Interviewer: The target is a bacterial DUF4142 domain-containing protein: MFAGCGESSASENPAGPQEAAAGQAVTLTDGQILGVLLVANAGEVMLSQVGQAQATDPTARDYNARMVTMHTEVIQRLEEVAMAQGMAPAESPVSQHLQETAKRTVDLLNGTPQGAMFDLSVMDAQVAAHSGTALLGDSLLAPQVQNPALREELMAVRKTVQGHLQEAANIQTTLWNAQSP

The starting nanobody, numbered sequentially like the target, is: QVQLVETGGGLVQPGGSLRLSCTASGFRFSFKAMNWVRQAPGKGLEWLSGISYDGSKKYYADSVKGRFTISRDNAKNTLYLQMNSLQPDDTAVYFCAKDLFLIFFSDSLEAFDIWGQGTQVTVSS

The predicted pose of the binder on its target:
Amino acid sequence: MFAGCGESSASENPAGPQEAAAGQAVTLTDGQILGVLLVANAGEVMLSQVGQAQATDPTARDYNARMVTMHTEVIQRLEEVAMAQGMAPAESPVSQHLQETAKRTVDLLNGTPQGAMFDLSVMDAQVAAHSGTALLGDSLLAPQVQNPALREELMAVRKTVQGHLQEAANIQTTLWNAQSP
Amino acid sequence: QVQLVETGGGLVQPGGSLRLSCTASGFRFSFKAMNWVRQAPGKGLEWLSGISYDGSKKYYADSVKGRFTISRDNAKNTLYLQMNSLQPDDTAVYFCAKDLFLIFFSDSLEAFDIWGQGTQVTVSS
């Protein structure tokens, strides 16, 4: 007859520090890391298509058009890496959250009337999206990625995101200043 | 150059069966979730079924559950819908659609970025 055991009697040992695992409460496989990268870039394409179609400021519109092209190319390179490595993308709570966030961002922008406020709002969204991807890359994905080809592409994506973030922030600042009294 | 082409529609008697195919080109089919949607005469679009990129997760609307089976063959870039026990209410144009996100699907039609031209299914005596 199996009786339910009480909690473990193992007491706290004066051992060395436990692993610094606070930022590693979420564990991802390489397939899940690939999935996060693919969804993040798909979300950027979705956001940028809205900006390309609806922005009235030429600089904001042209930025979004370039993001559609460049992030589509990132998706293609990630898919090429996956094929070359025999790696299947996999879903995770992180990639599900990114998909939901992208949809909510697009809904918010589609509810924003075209004009100067839309132009500022889409560049706000671009700054937020690129910053969020950088944070995920630096804090969650880079520490866990194991496949060397995937790691190389992750680092290339991270460099690209940095440049896009700087451009987006510059445009955002210009649009914000143009609206200030 | 991205293309989805549906085939296999036609006229069938009530209680009959059809198998629809959707052939994909111009994108990496094995990395995309896929869906079937239909539009009956004079009606809106109705999501019917979805399948994850690897075929491991399959989803059905209540209206077709138990009668329709979604499947895919990634080696042939082809999506399938096996339709059994067809009734006149199943008369519609049937579309396949590409989900923007790879492995997560949604029954929200706004998630689909590429659509086929559709294939007509007519169920009548």

All structures and binding changes here are computed predictions, not measurements.

How does the binder mutant F105S/E110D fare?

Designer: Neither original CDR3 residue holds a steady target contact. The mutant is far superior by the score and becomes the parent for subsequent mutations. S105 stays unengaged, while D110 lies against target M46 and V106 and hydrogen-bonds to N110, despite the like-charged D107 nearby. The shorter acid may fit better, but neither mutation is isolated.

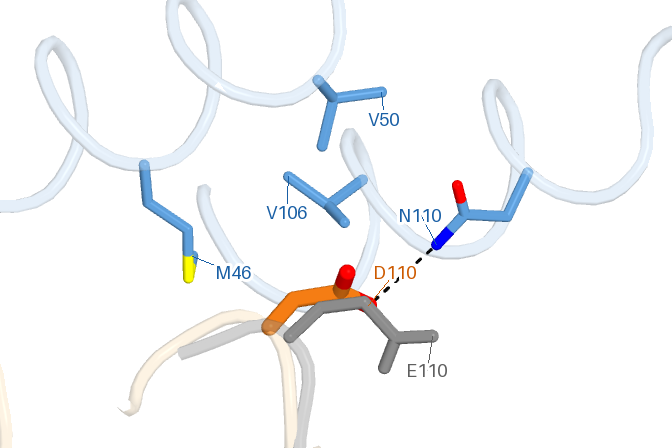
E110D near target M46, V106 and N110, with the old binder overlaid on the new pose (old side chain gray, new orange, target blue). Here and below, any dashes link polar atoms that lie close in one sampled model; the description keeps to bonds found in a majority of the models.

Interviewer: What about F101Y/L102K?

Designer: In CDR3, F101 covers target V39, A42, G43, M46 and Q99, and L102 touches L38 and P89. The mutant underperforms badly in silico and cannot be placed reliably. A hydroxyl and a charge together probably suit this largely nonpolar surface poorly.

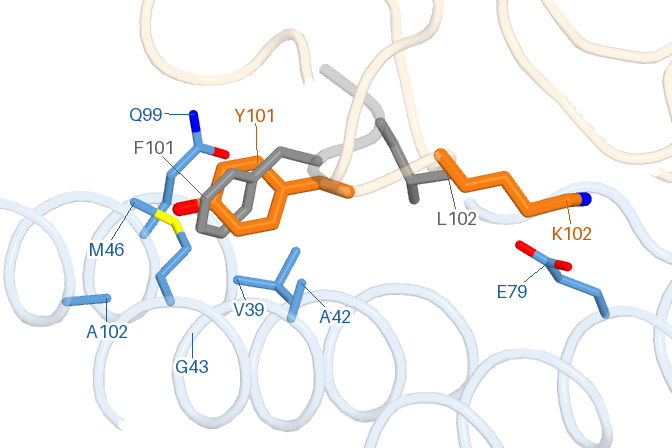
F101Y/L102K, with target V39, A42, M46 and Q99.

Interviewer: And F104Y/S108R, further along that loop?

Designer: F104 contacts target Q99, and S108 touches K103. The pair is predicted to destabilize the complex. Y104 still meets Q99, and R108 adds contact with target M46 and a salt bridge to D107. However, position 104 loses its backbone hydrogen bond and binder D110 loses its hold, which may outweigh those gains.

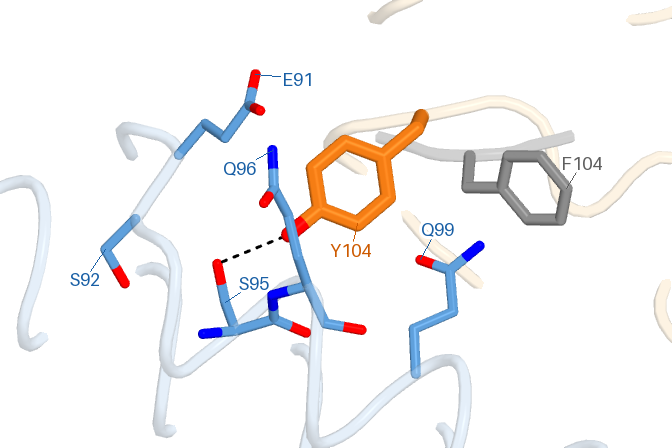
F104Y beside target E91, Q96 and Q99.

Interviewer: What does R28P do in CDR1?

Designer: R28 rests against target E79 and M83. Proline greatly outperforms it in silico and is carried forward. It touches the same residues, while binder Y53 gains a hydrogen bond to the target's E91 backbone and CDR3 contacts shift. Proline may restrain the loop in a favorable shape.

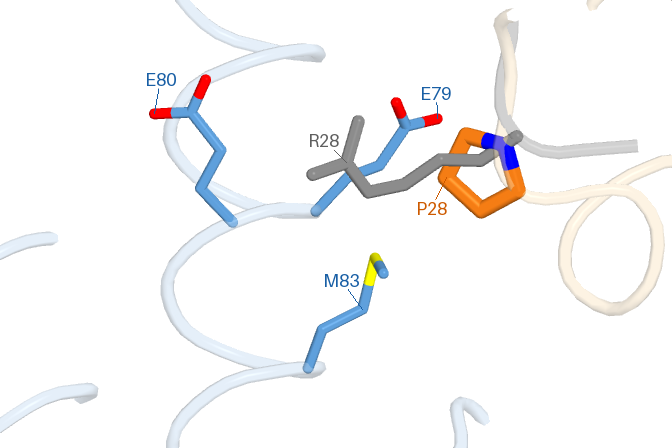
R28P beside target E79, E80 and M83.

Interviewer: How about L100F in CDR3?

Designer: L100 sits on V45 and M46 of a target helix. The mutant is far inferior by the score. F100 trades V45 for Q49, and binder P28 loses target M83, suggesting that the ring is too bulky to sit where leucine does.

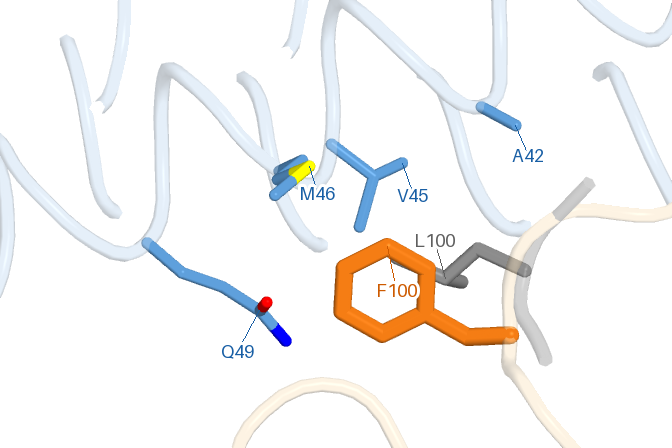
L100F with target V45, M46 and Q49.

Interviewer: And L100D/S106K?

Designer: Besides leucine's contacts, this involves S106, which touches target K103. The pair is predicted to destabilize the complex strongly. D100 only grazes target A42, and K106 has no lasting partner. Lost hydrophobic contact and repulsion from K103 could both contribute.

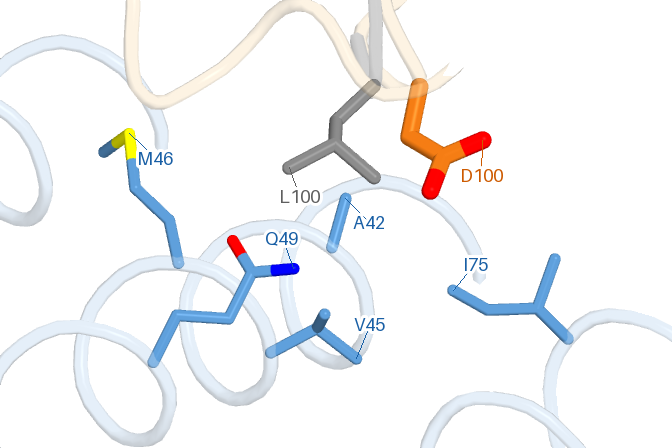
L100D with target A42, V45 and M46.

Interviewer: What happens with P28T/K32Y in CDR1?

Designer: P28 touches target E79 and M83, and K32 forms a salt bridge with E79. The mutant is about level by the score, so the parent stays. Both new residues touch and hydrogen-bond to E79, perhaps compensating for the lost bridge and proline.

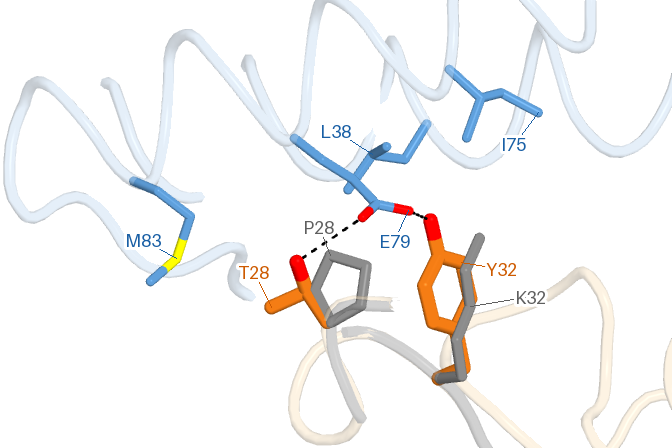
P28T/K32Y near target I75, E79 and M83.

Interviewer: Back in CDR3, what about L102F?

Designer: In this parent, L102 contacts target G35, V39 and P89. Predicted stability is essentially unchanged, and leucine stays. The ring also reaches L38, A90 and E91, so there seems to be room, but the extra contact brings no clear benefit.

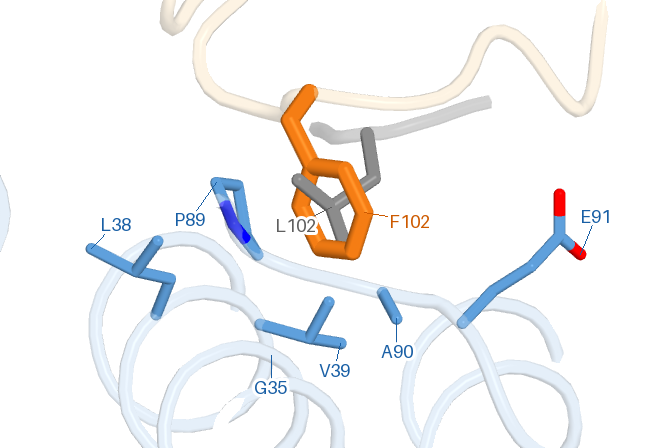
L102F among target G35, L38, V39 and P89.

Interviewer: And F101I/I103F?

Designer: F101 covers the target patch around A42, while I103 touches target Q99 and makes a backbone hydrogen bond to it. The mutant underperforms severely in silico. With no trustworthy pose, contacts cannot explain this, though losing the ring at 101 is a plausible cause.

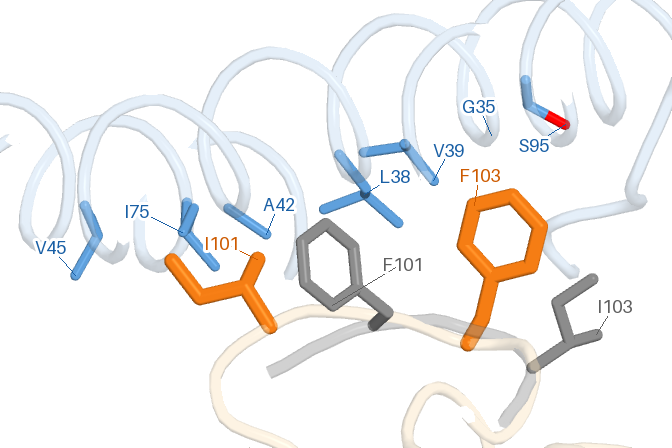
F101I/I103F overlaid on the parent's pose, with target L38, V39, A42 and S95.

Interviewer: What does Y53H do in CDR2?

Designer: Y53 leans on target A90 and hydrogen-bonds to the E91 backbone. Histidine is inferior by the score. It bonds to the P89 backbone instead and loses A90, so the smaller ring probably fits this target loop less well.

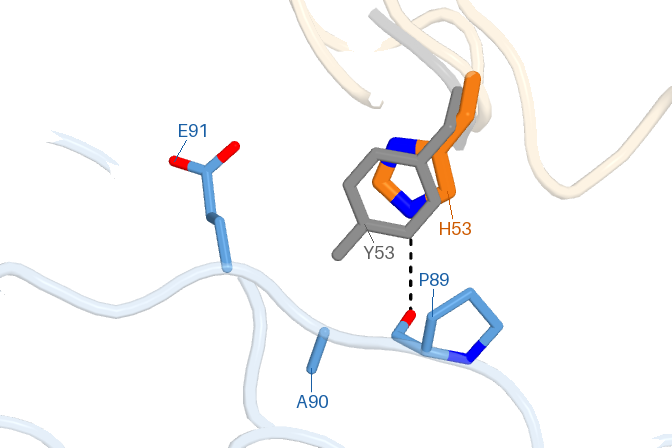
Y53H beside target P89, A90 and E91.

Interviewer: How about I103D?

Designer: I103 has its packing and backbone bond with target Q99. Aspartate is predicted to stabilize the complex and joins the parent. It keeps the backbone bond but lies near the target's negative E91. Binder D110 regains target V106 while other contacts lapse, so the contacts do not clearly explain the gain.

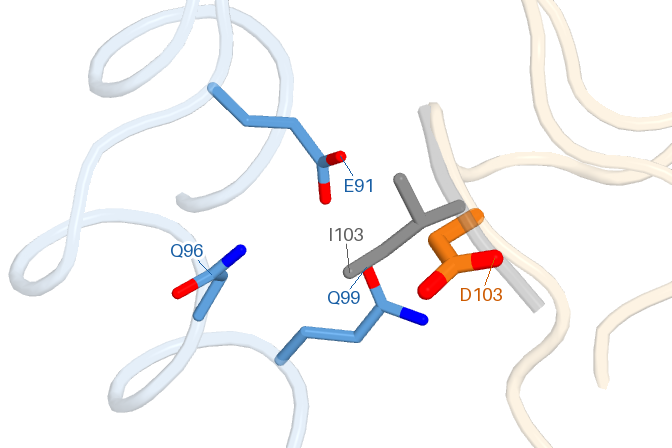
I103D near target E91, Q96 and Q99.

Interviewer: And L102A?

Designer: L102 now touches target L38 and E91. Alanine is far inferior by the score. It holds no steady contact, and binder F104 loses its backbone bond to target Q99. A methyl group seems too small to anchor the loop.

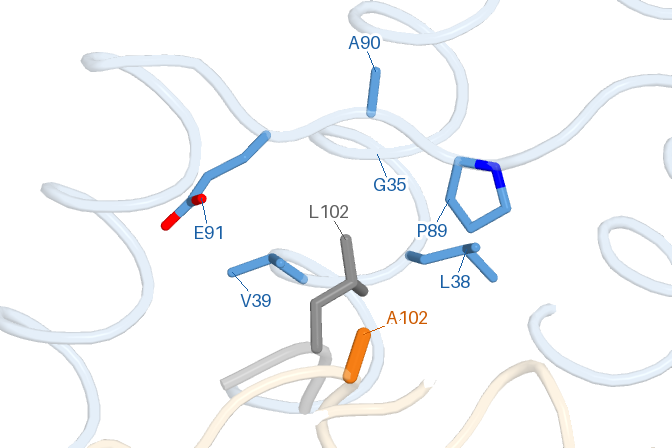
L102A with target L38, P89 and E91.

Interviewer: What about L102M?

Designer: Against that same leucine on L38 and E91, methionine performs about equally in silico and is not kept. It contacts target V39, P89, A90 and E91. Sufficient hydrophobic bulk apparently matters more here than exact shape.

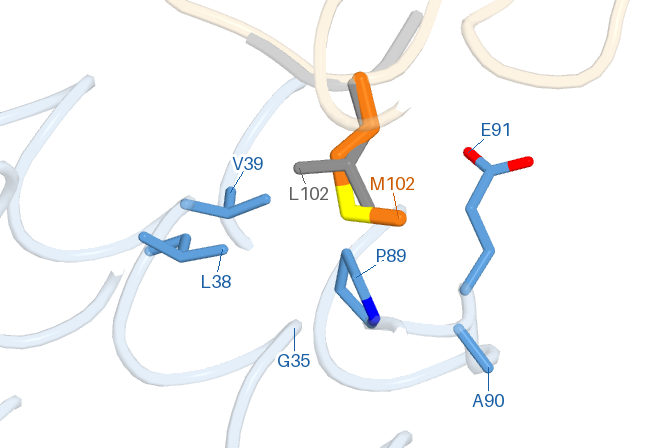
L102M with target V39, P89, A90 and E91.

Interviewer: How does D110P fare?

Designer: D110 touches target M46 and V106 and hydrogen-bonds to the target's N110. The mutant underperforms in silico. Proline merely brushes target Q49, and binder S106 loses target K103. The missing polar group and an altered loop shape are likely causes.

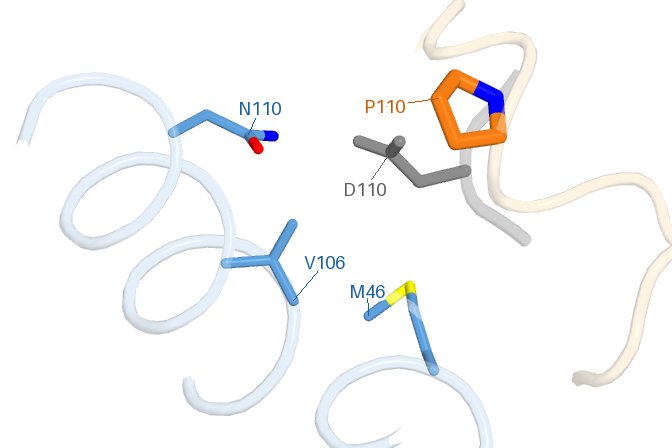
D110P with target M46, V106 and N110.

Interviewer: And F101I alone?

Designer: F101 spans target V39, A42, G43, M46 and Q99. Isoleucine is predicted to destabilize the complex greatly. It retains only A42 and Q99, and binder S105, S106 and D110 also lose contacts. The flat ring probably fills the space over the target's small alanine and glycine as a branched chain cannot.

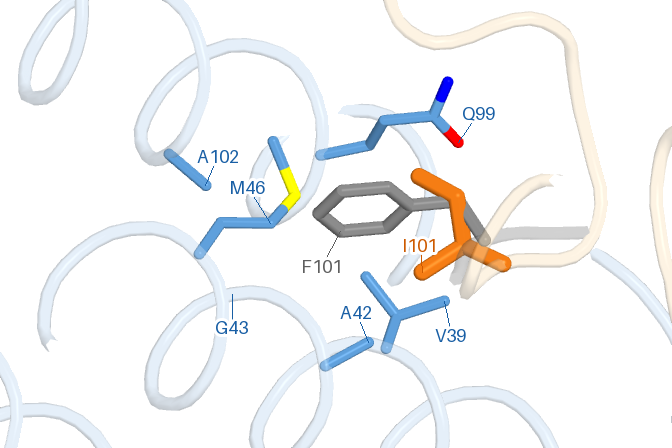
F101I among target V39, A42, G43, M46 and Q99.

Interviewer: Which design ranks highest overall?

Designer: R28P/I103D/F105S/E110D, which is far superior to the start by the score: QVQLVETGGGLVQPGGSLRLSCTASGFPFSFKAMNWVRQAPGKGLEWLSGISYDGSKKYYADSVKGRFTISRDNAKNTLYLQMNSLQPDDTAVYFCAKDLFLDFSSDSLDAFDIWGQGTQVTVSS

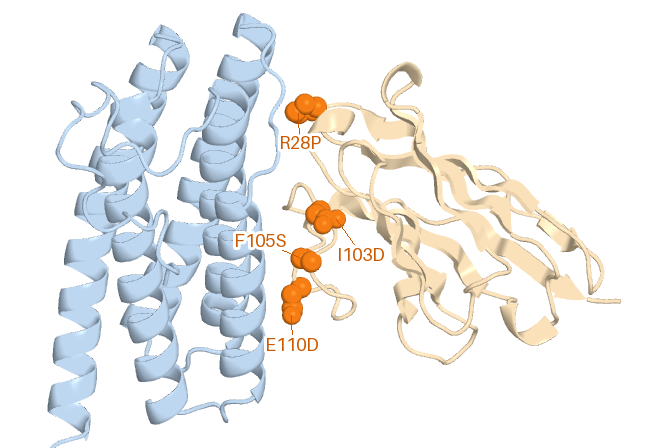
The final complex, with the target pale blue, the binder pale orange and the side chains of R28P/I103D/F105S/E110D as orange spheres.

Interviewer: What does this target want from a binder?

Designer: The predictions favor a hydrophobic CDR3 core against the target helix running through L38 to M46: leucine at 100, phenylalanine at 101, and leucine, methionine or phenylalanine at 102. Around it, they favor proline at 28, tyrosine at 53 against the target loop, and aspartates at 103 and 110, near target Q99 and N110 respectively. Binder K32 and K57 pair with target E79 and E91, though neither is varied alone.

They disfavor a bulky ring at 100, isoleucine at 101, alanine at 102, histidine at 53 and proline at 110. Charges at 100 or 102 also look harmful, although that evidence comes only from double mutants.